Mutating a nanobody against a Halanaerobium GIY-YIG protein

The target is a GIY-YIG domain-containing protein from Halanaerobium saccharolyticum, possibly just one domain of it. The site is a largely helical surface near the C-terminus, bordered by loops and the N-terminal segment.

Target: MNTIKIGNKTFEEWQEQWIEIGEYKNIDFSKYNKNIGIYKIILDKKVVYIGRATEYDNGGFRKRLSDYTRKSESARSYNSGKKLKQNIKNADIEIIIVGNDLAAVEITKRLEHLMIAIHWPKWNRN

Starting nanobody: QVQLQESGGGSVQAGGSLKLSCAASGRSISNYALGWFRQAPGQDREFVATILWNGYTRYADSVKGRFTISRDNAKNTGYLQMNSLKPEDTAVYYCAAPGKSDDDDGPPQHYWGQGTQVTVSS

Predicted starting complex, target first:
């Protein structure tokens, strides 16, 4: 089995980087305003969605994750986005922080692809 | 763009074996994960197994120890060996490949085969 590397870490090393940041409704997103990376949304002990935040200069994780509770229906209007808006308040959230700059964006996209291929979350499966 | 075609389904008695194939065309699968899913009548499509391009595998608990996913990159084909089959394994089996994440606002679109029927009689 060949080791998968993304940036300077192996798949196994990236799996160790997941941070439990708590139940969505209780999270202070202002802590993550410039951080980018991937997040997983967990309902009933199951990973239901994996997404990414890549706008390190426009709110990072804070903006991406807080958009799920905005009252404007134009944000996250695709089918899985609507399901997430309806369900996310009581979901557990985990993140991997990849960085806060342009170089981290490509690593984040590759990491998102890998983690979706591992978990096959139901709301990523169209 | 990749197209996936399943084959190898059929009817067997409980305890029997089948080997499913997933032939890919349009693109090499060397850099893609492959997944197998199944759908019984009246139920949602359920995860069965996945194999990454480095050989890492993961299985649903209900099939661990009985099913083996594999791939042959030279033939551009994935496989699902199913042993010790049970009536509960009766379903249409689908091969899948993850799509690339497009621009920013949606989940990736995955590629699916047409499915192959597996029927296990008691």

Nothing here is measured: the structures are predictions, and each effect comes from comparing modelled interfaces. Numbering runs sequentially along each chain, without an antibody scheme. Mutations are always in the nanobody, and each variant is built on and compared with the current lead.

1. The first variant makes K100->E and P108->Y in CDR3. K100 has no lasting contact, while P108 rests on target I116. The pair is predicted to be advantageous and becomes the current lead. E100 meets target H113, and Y108 spreads over target Y49, E112, I116 and N124, hydrogen bonding to E112. Either added contact could explain the gain.

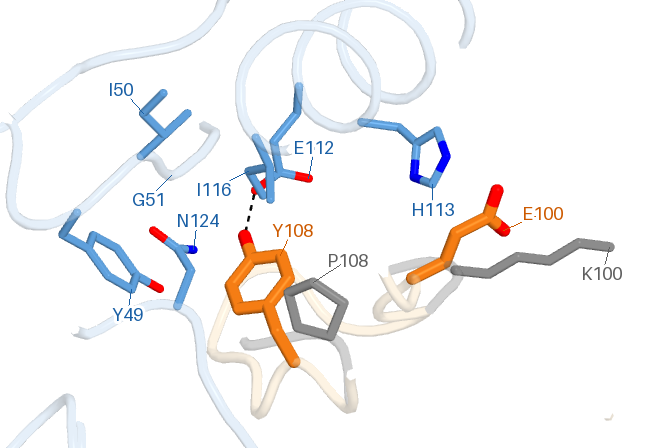
P108->Y and K100->E near target Y49, E112, H113 and I116, with old side chains gray, new ones orange and target residues blue. These views use one predicted model apiece and draw its polar contacts as dashes; the text goes by what most predictions agree on, which may be fewer bonds.

2. Next come S28->T, R58->H and P98->L. S28 makes no stable contact, R58 in CDR2 hydrogen bonds to the backbone of target I118 and H119, and P98 lies against target A117 and W120. These are expected to hurt. L98 adds contacts, but the shorter H58 loses the backbone bonds, which may outweigh them.

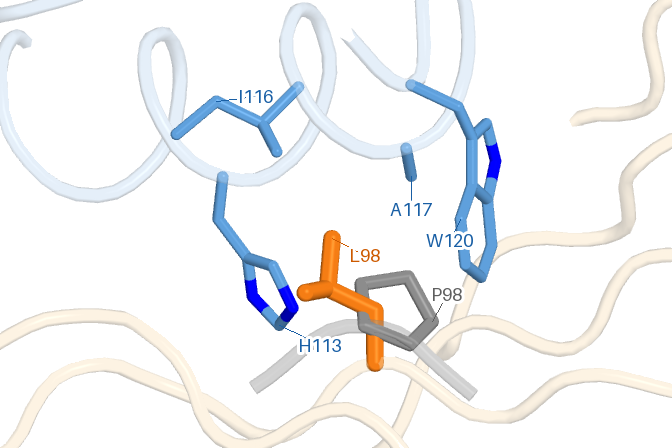
P98->L beside target H113, I116, A117 and W120.

3. N54->D and R58->H accompany the reversion Y108->P. N54 touches target I4, R58 holds the target backbone, and Y108 covers the patch around target I116. The prediction is that this is damaging. D54 keeps I4, but H58 disengages and P108 only grazes target N124, so the cost probably comes from lost contacts in both loops.

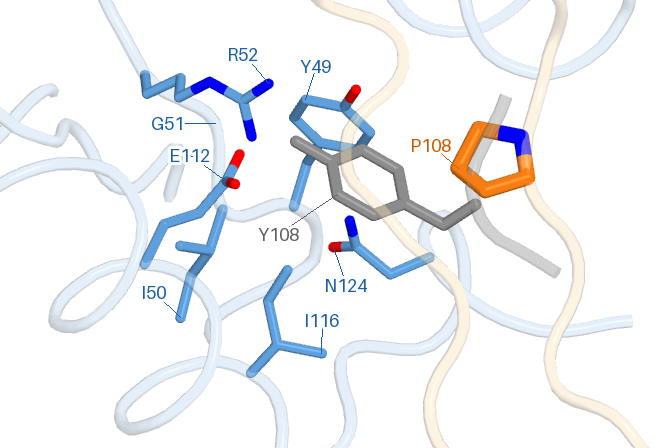
Y108->P near target Y49, E112, I116 and N124.

4. This variant combines G35->D, L52->Y and Y56->F. G35 grazes target W120, L52 meets target I4, A117 and I118, and Y56 meets target M1, F11 and I118. It is predicted to be severely damaging. No reliable binding pose emerges, so contacts cannot explain it, though a charge near W120 or crowding by Y52 is conceivable.

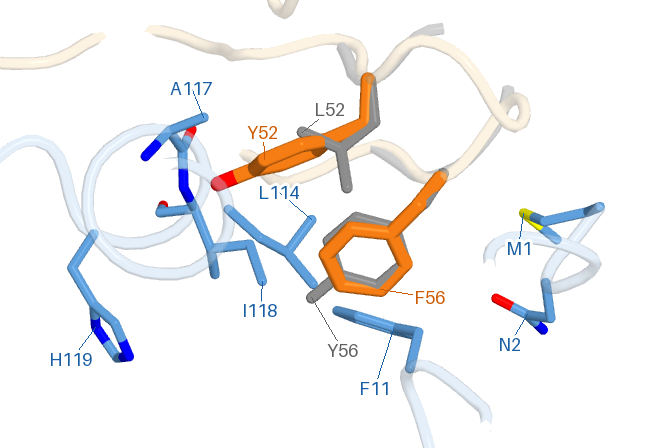
L52->Y and Y56->F laid onto the earlier pose, near target F11, A117 and I118.

5. Y56->L, S101->N and Y108->F replace both interface tyrosines discussed above and a serine whose backbone bonds to target R52. Expect this to hurt badly. N101 keeps that bond, but L56 retains only target F11, and F108 lacks the hydroxyl to bond with target E112. Binder D104 also loses contacts and sits near the like-charged target E55, so the cause may be shared.

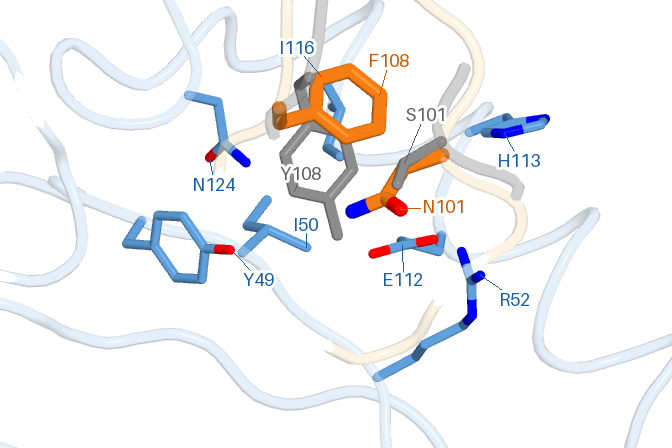
Y108->F and S101->N near target R52, E112 and I116.

6. With N31->F, N54->E and Y56->F, the old residues are respectively unengaged, against target I4, and on the patch around target F11. The set is predicted to be very damaging. F56 still makes hydrophobic contacts and F31 brushes target H113, but E54 leaves I4. Binder T50 also loses its hydrogen bonds to target A117 and W120, suggesting that CDR2 sits less well.

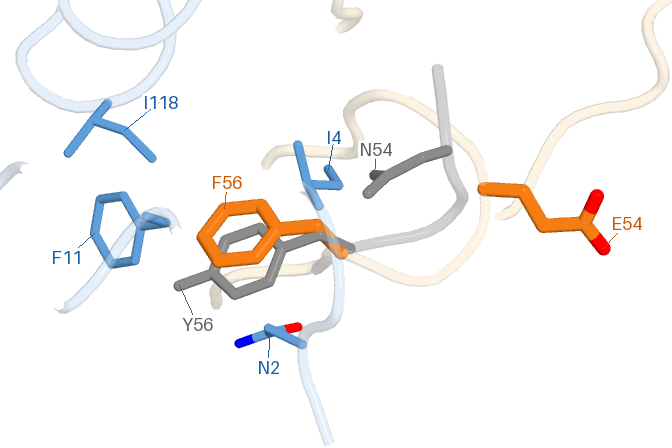
Y56->F and N54->E near target N2, I4, F11 and I118, with the old binder laid onto the new pose.

7. G99->N, E100->R and D104->N all fall in CDR3. G99 skims target H113, E100 lies against it, and D104 forms a salt bridge with target R52 and hydrogen bonds to target T54. They are expected to hurt greatly. N99 and N104 hold no steady contact, and R100 hardly reaches H113. Removing acidic residues beside a basic surface is a plausible cause.

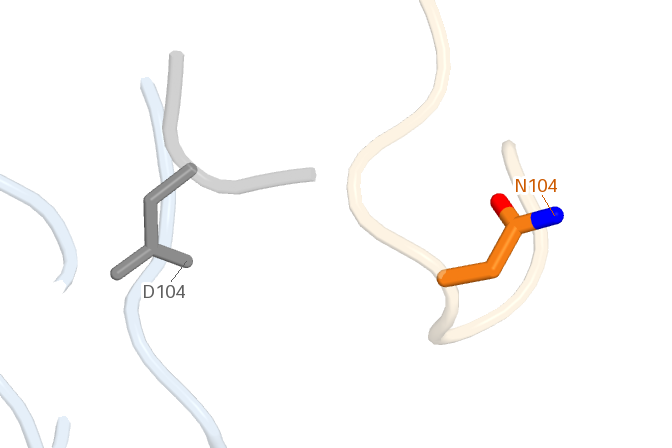
D104->N, with the old binder laid onto the new pose and no target residue close enough to draw.

8. Now P98->V and H110->F join Y108->P. P98 contacts target A117 and W120, Y108 bonds to target E112, and H110 lies along target W120, N124 and R125. This combination is predicted to be advantageous and becomes the current lead. V98 keeps its neighbors and adds a backbone hydrogen bond to target H113, while P108 rests on target H113 and I116. F110 gives up histidine's hydrogen bonds but reaches I116 as well as W120. Better nonpolar packing probably offsets the lost tyrosine, though no mutation is isolated.

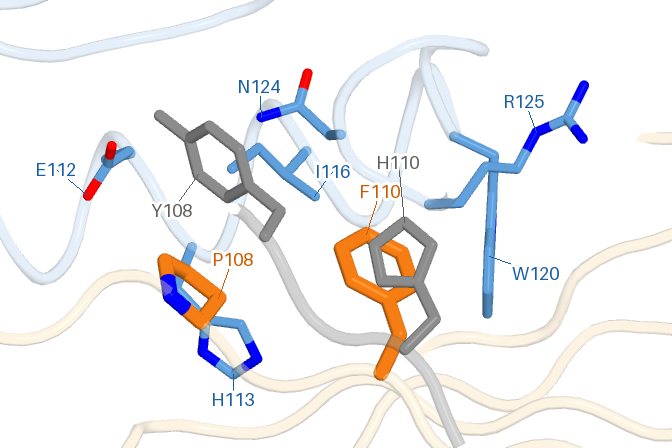
Y108->P and H110->F near target H113, I116, W120 and R125, with the old binder laid onto the new pose.

9. N54->D and R58->H return as a pair. In the current lead, N54 hydrogen bonds to the backbone of target N2, and R58 to that of target I118. The outcome is predicted to be damaging. D54 gains a salt bridge with target R110, but both positions lose their backbone bonds, apparently a poor trade.

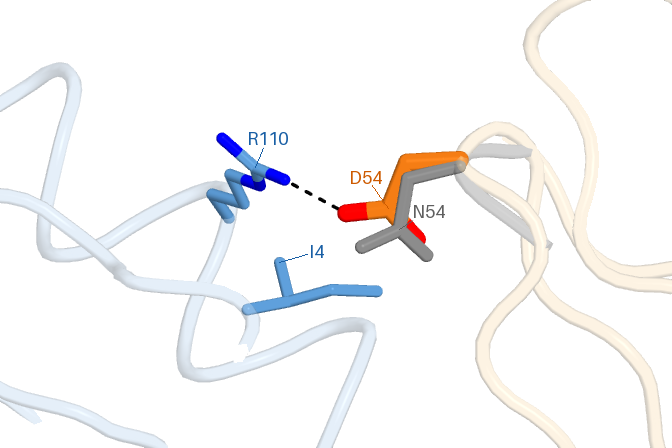
N54->D near target I4 and R110, with the old binder laid onto the new pose.

10. Here the mutations are G99->L, G106->N and P108->L. The glycines lightly touch target H113 and R52 respectively, and P108 sits on target H113 and I116. A large predicted loss follows, so these are expected to hurt. L108 keeps the same partners, while L99 and N106 find none. Replacing glycine and proline may disturb the shape of CDR3.

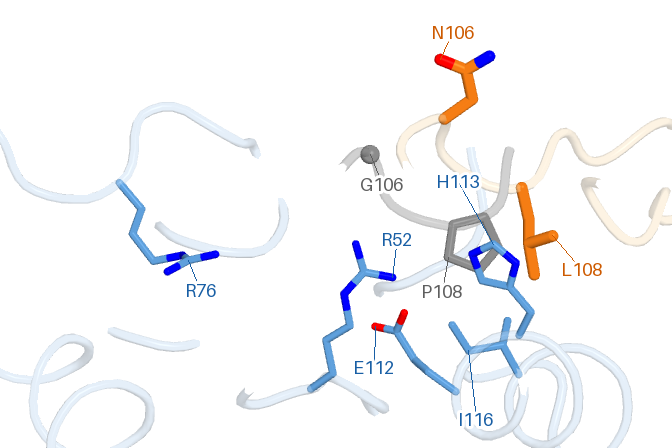
P108->L and G106->N near target R52, R76, H113 and I116.

11. N54->V and F110->E alter the link to target N2 and the ring lying across target I116 and W120. Together they are predicted to be strongly damaging. V54 keeps only target I4, and E110 only target W120 and R125, without a salt bridge. Lost hydrogen bonds and a charge on a nonpolar patch could both contribute.

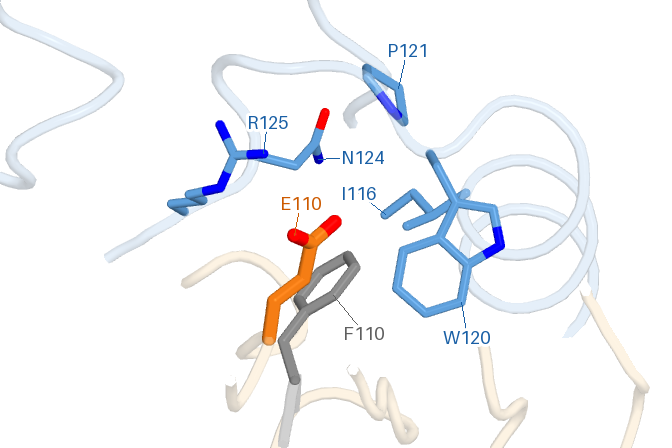
F110->E beside target I116, W120, N124 and R125.

12. T50->N, N54->L and G55->D change CDR2, where T50 hydrogen bonds to target W120, N54 bonds to target N2, and G55 brushes target M1. The variant is expected to hurt considerably. N50 bonds to the backbone of target A117 instead, L54 keeps only target I4, and D55 has no stable partner. Losing the original hydrogen bonds is a likely factor.

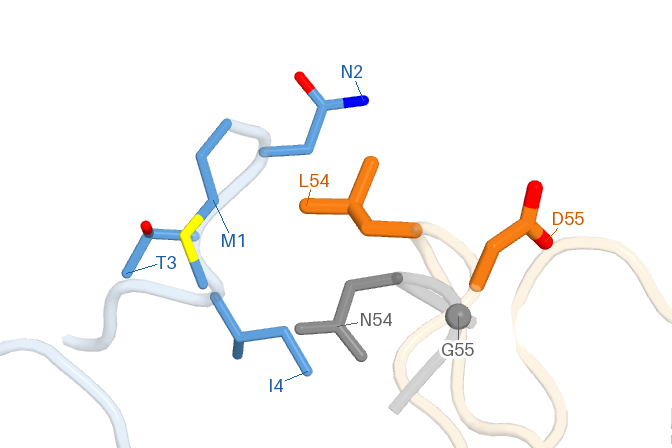
N54->L and G55->D beside target M1, N2, T3 and I4.

13. L52->V and P107->F replace a residue resting on target A117 and one just touching target R52. They are predicted to be tolerated, with no clear gain, so the current lead stays. V52 still covers A117 and F107 meets target R76. The smaller aliphatic side chain seems sufficient at binder position 52.

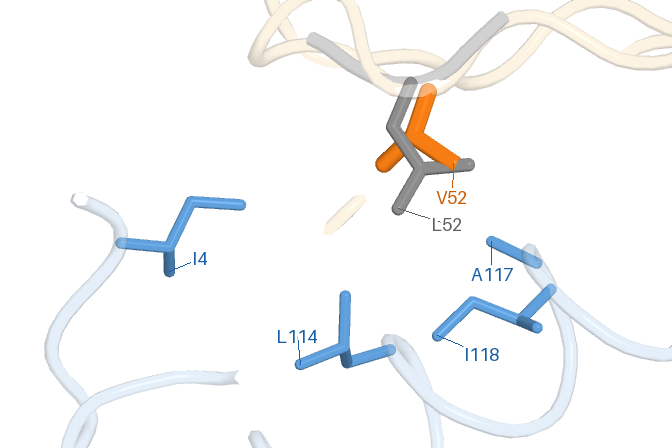
L52->V near target I4, L114, A117 and I118.

14. In L34->F, Y56->S and D105->W, L34 grazes target W120, Y56 covers target M1 and F11, and D105 forms a salt bridge with target K109. The prediction is that these are tolerated, leaving the current lead in place. F34 remains marginal, while S56 and W105 keep only faint contacts. The contacts don't explain why this costs so little.

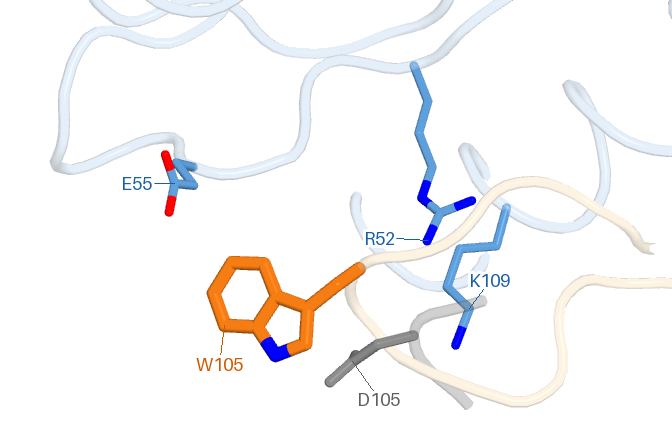
D105->W near target R52, E55 and K109.

15. N31->K, N54->D and R58->K affect a glancing contact with target H113 and the bonds to target N2 and I118. This set is predicted to be tolerated and is not carried forward. K31 stays peripheral, D54 hydrogen bonds to target T3 and I4, and K58 preserves the I118 backbone bond. Set beside variant 9, this suggests that histidine at binder position 58 is more troublesome than aspartate at 54.

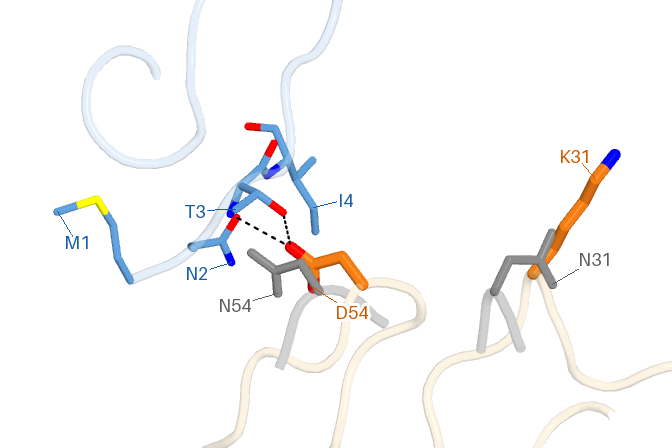
N54->D and N31->K, shown with target M1, N2, T3 and I4.

16. G55->L, G99->S and P108->L replace glycines that skim target M1 and H113, plus the proline on target H113 and I116. They are expected to hurt. The new residues keep similar contacts, but binder N54 and D104 lose their bonds to target N2 and K109 respectively, perhaps through altered loop geometry.

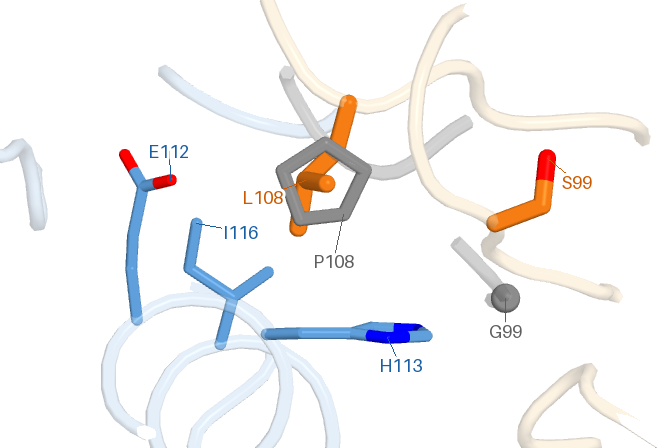
P108->L and G99->S near target E112, H113 and I116.

The best design overall is variant 8, predicted to be far better than the start. It carries P98->V, K100->E and H110->F, with the original proline back at 108.

Final nanobody: QVQLQESGGGSVQAGGSLKLSCAASGRSISNYALGWFRQAPGQDREFVATILWNGYTRYADSVKGRFTISRDNAKNTGYLQMNSLKPEDTAVYYCAAVGESDDDDGPPQFYWGQGTQVTVSS

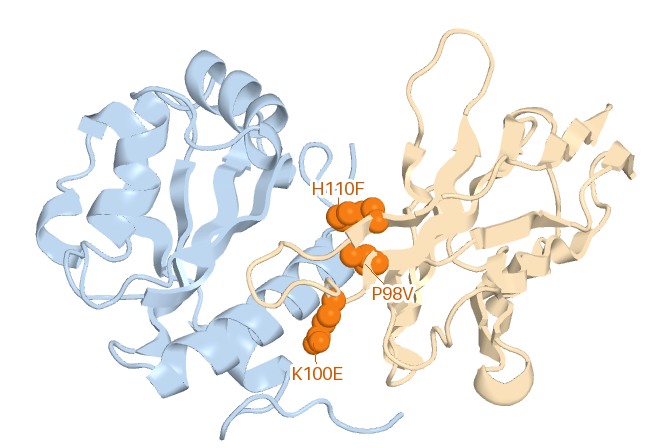
The final complex, with the target pale blue, the binder pale orange and side chains that differ from the start as orange spheres.

The predictions favor nonpolar coverage of target I116, A117 and W120, supplied by binder V98, P108 and F110, with F37 and A96 also against W120. Binder W53 covers target I4, H113 and L114, and E100 meets H113. Around this core, they favor hydrogen bonding: binder T50 to target W120, asparagine or aspartate at binder 54 to the target's N-terminal backbone, and a long basic side chain at binder 58 to target I118. Leucine or valine suits binder 52, and binder Y56 and D105 appear replaceable in the final design.

They disfavor binder variants with histidine at 58, glutamate at 110, aliphatic residues at 54, a replacement for G99, or the combined loss of the acids at 100 and 104. Every mutation comes with others, so these preferences remain inferences.